# Nanobody mutations against a DUF7674 domain-containing protein

Target, a DUF7674 domain-containing protein: MLPDAKIPLLIAQQIPALSPGMEQTGPVTQTIRTFTAYTKQLINKGQLQEVKKCFSMAGVLYRNGSTLLKNAIEDVFLYSISPFLEAQQYIKESLPQSLKHLRNQHLKNTLC

Starting nanobody, numbered sequentially along the chain: QVQLQESGGGLVEAGGSLRLSCLGSGLDFSEMPMGWFRQAPGKEREFVASIDHDGGFTNYADSVKGRFTISRDNAKNTVYLQMSSLKPEDTAVYYCAGWRPRRRAVWGQGTQVTVSS

The predicted pose of the binder on its target:
């Protein structure tokens, strides 16, 4: 299990562009908000390779994180990108399997 | 049950203005972030603008920043997109969307905006 205190460093190592935004000591949920905002900017700019790196990181965090971190990936990250996943096929296809599975469970457990 | 309905689309000359409205029914609008996407022929839907549940935070695609303004009136369950300085490349079907936790987003049926040169 990845400790919450190490998450900003881990993200900064894999996604160096986020290093300035990862220096603060706030709760891990805020770290995920910053990470999510960056990911959405990449989606908006069509930078698919960098989007895939962010999605891979989100998958690692979800599989290996604390309960609080797993909930942030669900309730902040996937939540925030949900309309983009629905609007753009290439974004949907870029999700790692663990997050695709989680999203499919969400879609099956809700009725319109 | 949960439905969004766009209105206000139409034909407008380049440089003109148009205001789109999105009315929600069956929704708790005060708890829902909302946004606009658009789809030009032959393209996938692209993000235009979003607004958080109370209107305190907005975000815009670079292509519309400074020309479009998103706003909301929670008492009327309505989100607006004020479009100005319209260009032919803004021609698209505009869709209203609502974010829902751990669910599909809610989408309207779209309204056509056509900007003539």

Every structure here, and every gain, loss or tie, is a computed prediction rather than a measurement.

## Pro33→Leu + Arg103→Tyr + Ala105→Pro

This candidate is superior to the starting design by the score and becomes the best design so far. In CDR1, Pro33 touches only the target's Tyr79, while Leu33 adds a backbone hydrogen bond to it and reaches Ser80 and Pro83. In CDR3, Tyr103 covers the target's Asn109 as well as Thr110. Pro105 rests against the target's Glu86, giving up alanine's backbone hydrogen bond there and its contact with Pro83. The whole nanobody also shifts, so no single mutation can take the credit.

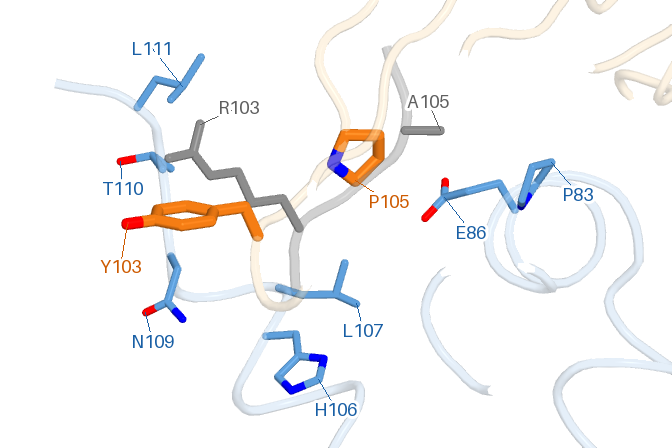
Arg103→Tyr and Ala105→Pro near the target's Glu86, Asn109 and Thr110, with old side chains gray, new ones orange and target residues blue. These views use one predicted model apiece and draw its polar contacts as dashes; the description keeps to bonds found in a majority of the models.

## Leu27→Glu + Asn59→Asp + Tyr103→Asn

A weaker binder is expected, and the mutations are dropped. In CDR2, Asp59 trades a hydrogen bond to the target's Asn44 for a salt bridge with Lys40. However, the small Asn103 only grazes the target stretch that tyrosine lies against, and Glu27 loses leucine's faint contact with the target's Leu111. The lost packing may outweigh the new charge pair.

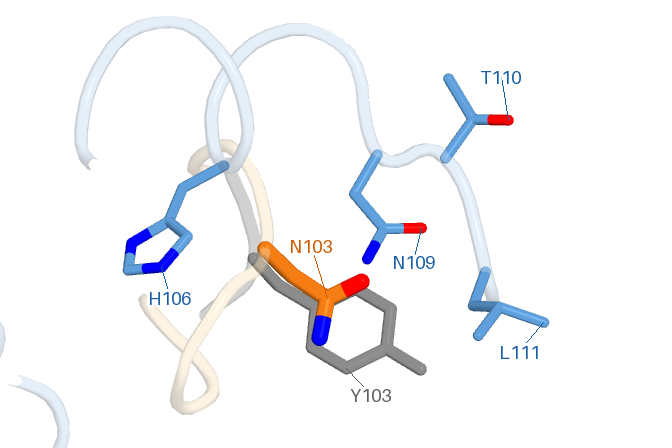
Tyr103→Asn beside the target's His106, Asn109, Thr110 and Leu111.

## Trp99→Phe

On its own, this CDR3 mutation is expected to give a stronger binder, and it is kept. Phe99 retains tryptophan's contacts with the target's Ser82, Pro83 and Glu86 but leaves Tyr79. Framework Arg45 also gains a hydrogen bond to the backbone of the target's Glu86. The smaller ring probably fits this helical surface more comfortably.

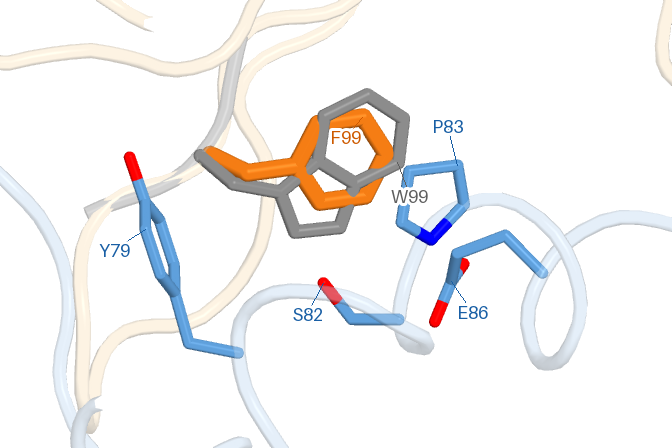
Trp99→Phe with the target's Tyr79, Ser82, Pro83 and Glu86.

## Met32→Ile + Pro101→Phe + Tyr103→Gln

The candidate is inferior by the score, so the Phe99 design stands. Ile32, like methionine, hardly reaches the target, and Phe101 meets the same target residues as proline, Asp75 and Tyr79. Gln103 holds the target's Asn109 but lets go of Thr110 and Leu111. That loss is a plausible cause, as is a looser CDR3 without Pro101.

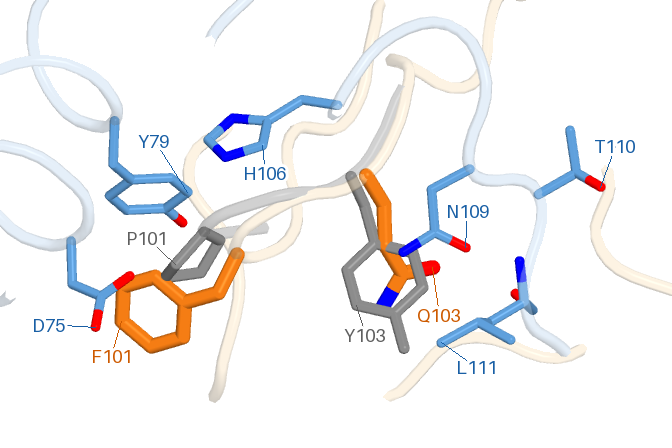
Tyr103→Gln and Pro101→Phe near the target's Asp75, Tyr79 and Asn109 through Leu111.

## Pro105→Asn

This single mutation is expected to make a much weaker binder, and proline stays. Asn105 adds a hydrogen bond to the target's Glu86, but neighboring Arg104 loses one to the backbone of the target's Leu107. Proline restricts the backbone, and its likely job is to hold this end of CDR3 in shape.

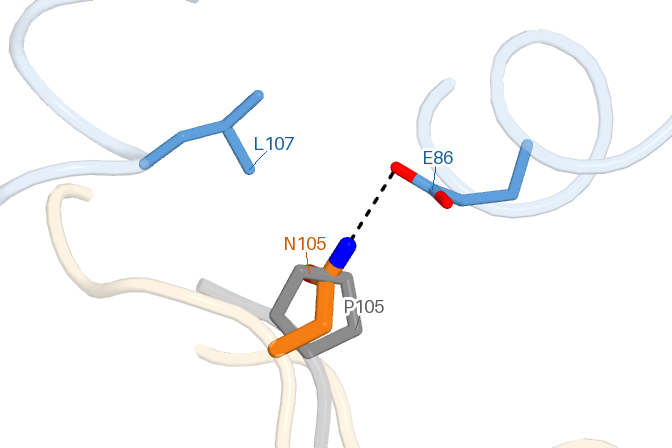
Pro105→Asn beside the target's Glu86 and Leu107.

## Leu33→Arg + Asp52→Thr + Tyr103→Leu

By the score this candidate is far inferior, and it is discarded. No reliable complex emerges, so the new contacts are unknown. The binder's Asp52 has no lasting contact to lose. Likelier causes are a long, charged arginine where Leu33 meets the target's Tyr79, and the removal of the ring at binder position 103.

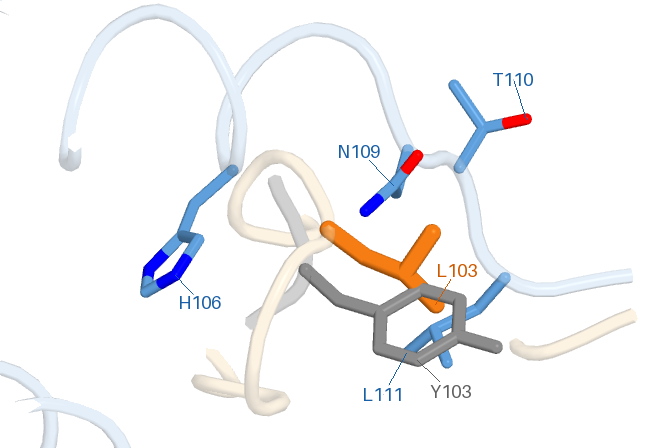
Tyr103→Leu, overlaid on the earlier pose, near the target's His106, Asn109, Thr110 and Leu111.

## Met34→Phe + Phe57→Asp + Arg100→Leu

The prediction is a stronger binder, and this becomes the best design so far. In CDR2, Phe57 makes no lasting contact, whereas Asp57 forms a salt bridge with the target's Lys40. Leu100 sits against the target's Leu111 as arginine does, offering a nonpolar partner to a nonpolar residue. Position 34 stays off the interface. Both the charge pair and the leucine pairing make chemical sense, but their shares cannot be separated.

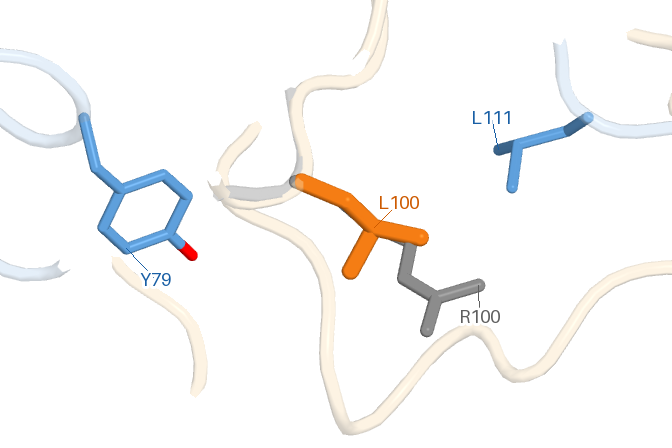
Arg100→Leu with the target's Tyr79 and Leu111.

## Asp57→Ser + Phe99→Met + Leu100→Ile

This combination is far inferior by the score and is not kept. Ser57 forfeits the salt bridge to the target's Lys40. Met99 touches the target's Tyr79 and Pro83 but leaves Ser82 and Glu86, while Ile100 still meets Leu111. The binder's Leu33 and Phe47 also come off the target's Pro83, suggesting that the central packing is disturbed.

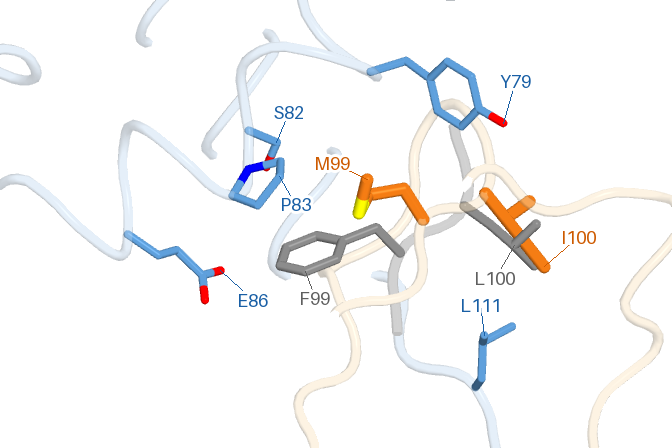
Phe99→Met and Leu100→Ile near the target's Tyr79, Ser82, Pro83, Glu86 and Leu111.

## Leu33→Phe + Phe99→Ile + Leu100→Glu

A much weaker binder is expected, and all three mutations are dropped. The complex is too uncertain for its contacts to be read. Leu33 and Phe99 both lie against the target's Pro83, so reshaping them together may spoil that fit. Glu100 would also put a charge beside the target's nonpolar Leu111.

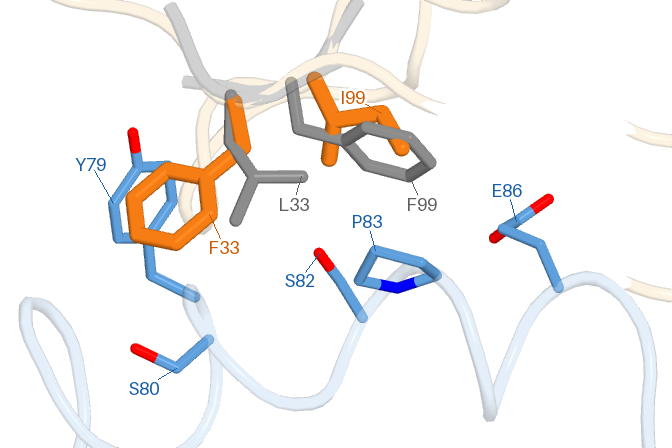
Phe99→Ile and Leu33→Phe, overlaid on the earlier pose, around the target's Tyr79, Pro83 and Glu86.

## Glu31→Arg + Gly56→Ser + Tyr103→His

The score is about level, and the best design so far is unchanged. Arg31 loses glutamate's backbone hydrogen bond to the target's Tyr79, and position 56 remains out of contact. His103 keeps the target's Asn109 and Leu111 but not Thr110. These contacts appear dispensable here, and histidine's flat ring may stand in reasonably well for tyrosine.

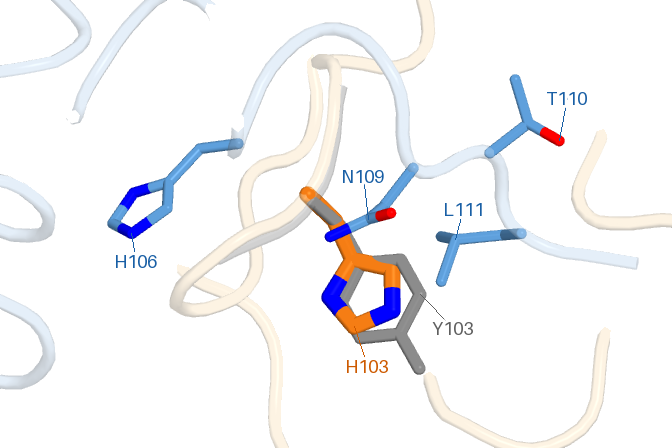
Tyr103→His beside the target's His106, Asn109, Thr110 and Leu111.

## Ser50→Val + Leu100→Tyr + Arg102→Tyr

This candidate is inferior by the score and is set aside. Val50 and Tyr100 keep their predecessors' target partners, Pro83 and Leu111 respectively. The clearest difference is in CDR3, where Arg102 forms salt bridges with the target's Glu74 and Asp75 and a hydrogen bond with Asn71. Tyr102 still fills the site and hydrogen bonds to Asp75, but a neutral ring probably cannot replace the charge.

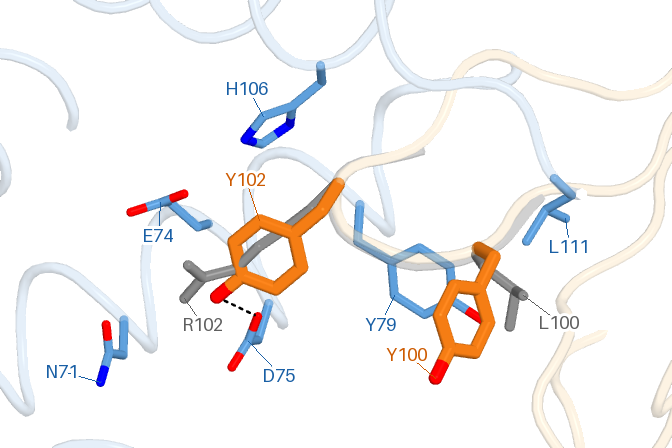
Arg102→Tyr and Leu100→Tyr near the target's Asn71, Glu74, Asp75 and Leu111.

## Arg102→Lys + Tyr103→Phe + Arg104→Asp

Expect a much weaker binder from these mutations, which are not carried forward. Although positive, Lys102 makes neither arginine's salt bridges nor its hydrogen bond to the target's Asn71, perhaps because it lacks the broad guanidinium group. Phe103 and Asp104 both lose the target's Thr110. Asp104 retains the backbone hydrogen bonds to the target's His106 and Asn109, which points toward side-chain effects.

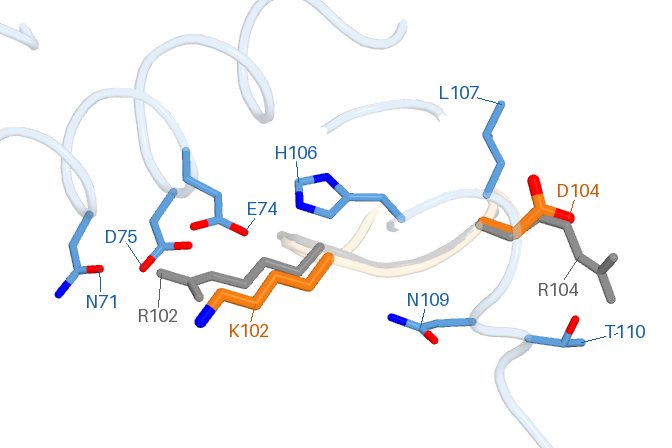
Arg102→Lys and Arg104→Asp with the target's Asn71, Glu74, Asp75, His106 and Thr110.

## Phe99→Leu + Leu100→Ile + Arg104→Ile

The result is far inferior by the score and is discarded, with no dependable placement on the target. Leu99 removes the ring that lies on the target's Pro83. The β-branched isoleucines might also distort CDR3, where Arg104 pairs its backbone with the target's His106 and Asn109, but this is conjecture.

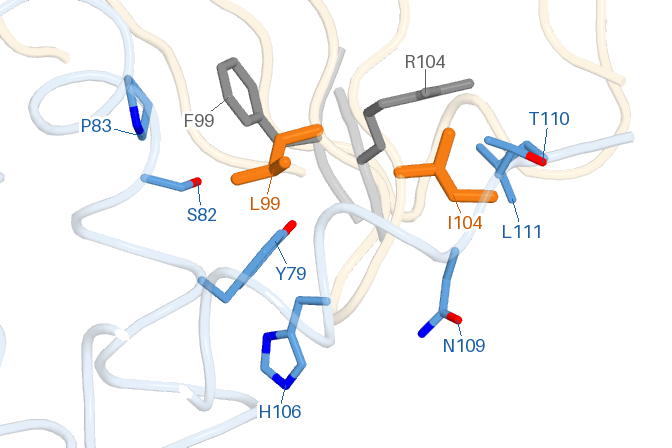
Arg104→Ile and Phe99→Leu, overlaid on the earlier pose, near the target's Pro83, His106 and Asn109.

## Arg102→Tyr

Tried alone, this mutation is expected to yield a much weaker binder, so arginine stays. Tyr102 hydrogen bonds to the backbone of the target's Glu74 and lies against the target's Leu78, Arg103 and His106. The salt bridges and the hydrogen bonds to Asn71 and Asn109 disappear, and the binder's Pro101 leaves the target's Asp75. This is direct support for arginine at the acidic patch. The earlier combination containing Tyr102 suffers less, perhaps because its ring still engages Asp75.

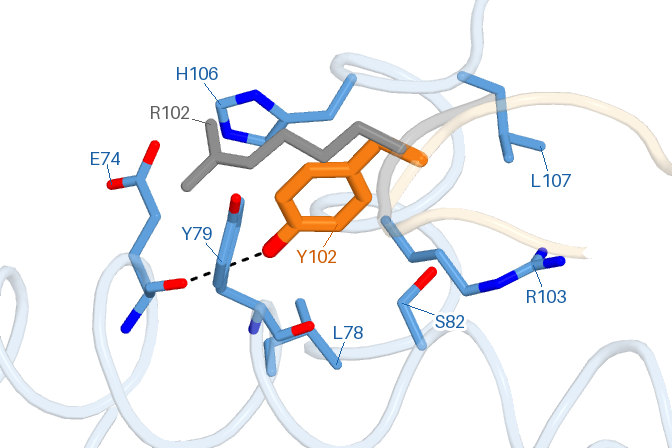
Arg102→Tyr, with the old binder overlaid on the new pose, among the target's Glu74, Leu78, Arg103 and His106.

## Leu33→Met + Arg102→Leu + Val106→Ala

By the score the candidate is inferior, and it is not adopted. Met33 reproduces leucine's contacts, and Ala106 gives up only a glancing touch on the target's Leu111. Leu102 still lies against the target's Glu74 and His106 but cannot form salt bridges or a side-chain hydrogen bond to Asn71, which is the likeliest cost.

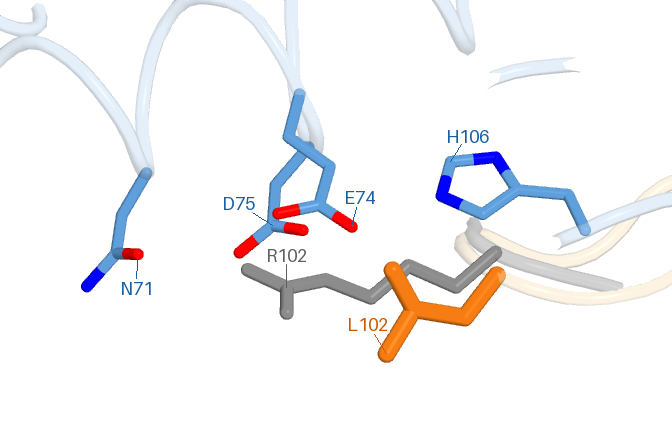
Arg102→Leu with the target's Asn71, Glu74, Asp75 and His106.

## Leu33→Tyr + Phe99→Leu + Tyr103→Arg

Here a much weaker binder is expected, and the best design so far stands. Tyr33 loses the target's Pro83, Leu99 moves from Ser82 and Glu86 toward Tyr79, and the binder's Arg103 holds only Leu111. The distant salt bridge from Asp57 to the target's Lys40 also breaks, suggesting that the mutations unsettle the whole interface.

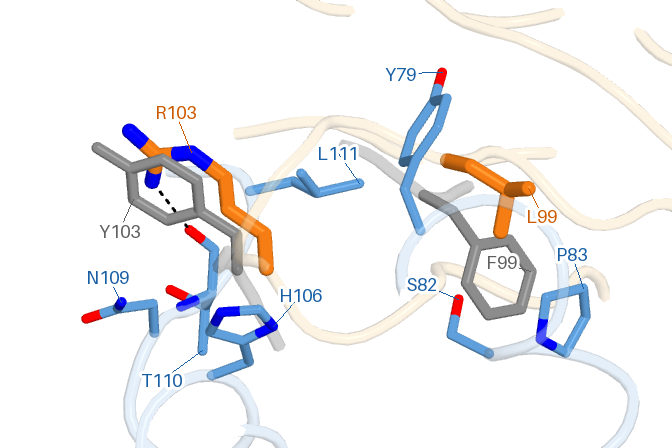
Phe99→Leu and Tyr103→Arg near the target's Tyr79, Pro83 and Asn109 through Leu111.

## Phe99→Arg + Pro101→Asn + Val106→Ala

This candidate is far inferior by the score and is dropped. Its position on the target cannot be predicted with confidence. Arg99 would place a charge where a ring covers the target's Pro83, and Asn101 removes a rigid proline that rests on the target's Asp75 and Tyr79. Either could matter more than the peripheral Ala106.

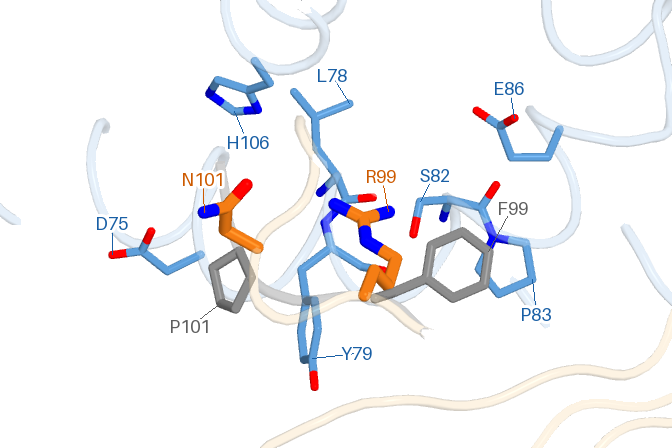
Phe99→Arg and Pro101→Asn, overlaid on the earlier pose, near the target's Asp75, Tyr79 and Pro83.

## Phe99→Val + Tyr103→Trp + Arg104→Asn

The expectation is a much weaker binder, so these mutations are not kept. There is no trustworthy complex to inspect. Valine may be too short to span the target's Ser82, Pro83 and Glu86, while Trp103 and Asn104 could disturb the loop's fit along the target's C-terminal stretch.

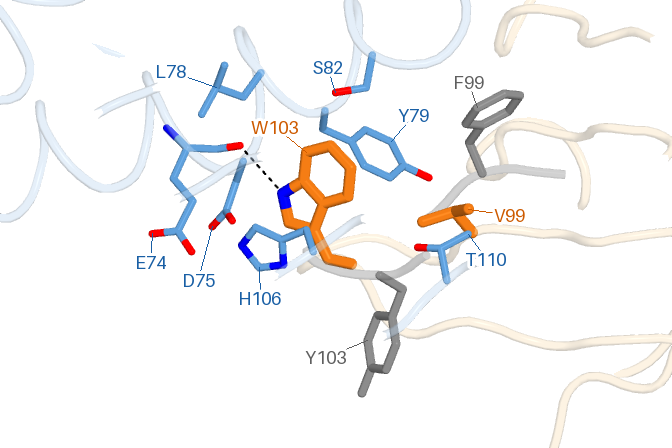
Tyr103→Trp and Phe99→Val with the target's Tyr79, Ser82, His106 and Thr110.

## The final design and what the predictions favor

The best design overall carries Pro33→Leu + Met34→Phe + Phe57→Asp + Trp99→Phe + Arg100→Leu + Arg103→Tyr + Ala105→Pro. It is expected to be a much stronger binder than the starting nanobody, and its interface is predicted with confidence.

Final sequence: QVQLQESGGGLVEAGGSLRLSCLGSGLDFSEMLFGWFRQAPGKEREFVASIDHDGGDTNYADSVKGRFTISRDNAKNTVYLQMSSLKPEDTAVYYCAGFLPRYRPVWGQGTQVTVSS

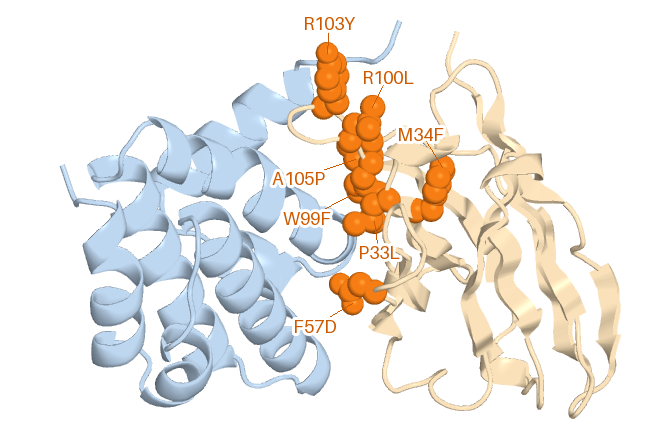
The final complex, with the target pale blue, the nanobody pale orange and side chains that differ from the start as orange spheres.

At the center, the predictions favor nonpolar packing around the target's Tyr79, Pro83 and Phe84, supplied by the binder's Leu33, Phe99 and framework Phe37 and Phe47. Phenylalanine beats tryptophan at position 99. Every candidate with a nonaromatic residue there fares far worse, though each carries other mutations too.

On either side, they favor matched charges. The binder's Arg102 suits the target's Asn71, Glu74 and Asp75, and no candidate with tyrosine, leucine or lysine there keeps up. Asp57 pairs with the target's Lys40, although its benefit is never isolated.

Along the target's His106 through Leu111, they favor a well-shaped CDR3, with Leu100 against Leu111, tyrosine or possibly histidine at 103, backbone pairing from Arg104, and proline at 105. The changes to avoid are removing the ring at 99, replacing Arg102, and trading Pro105 for an extra hydrogen bond.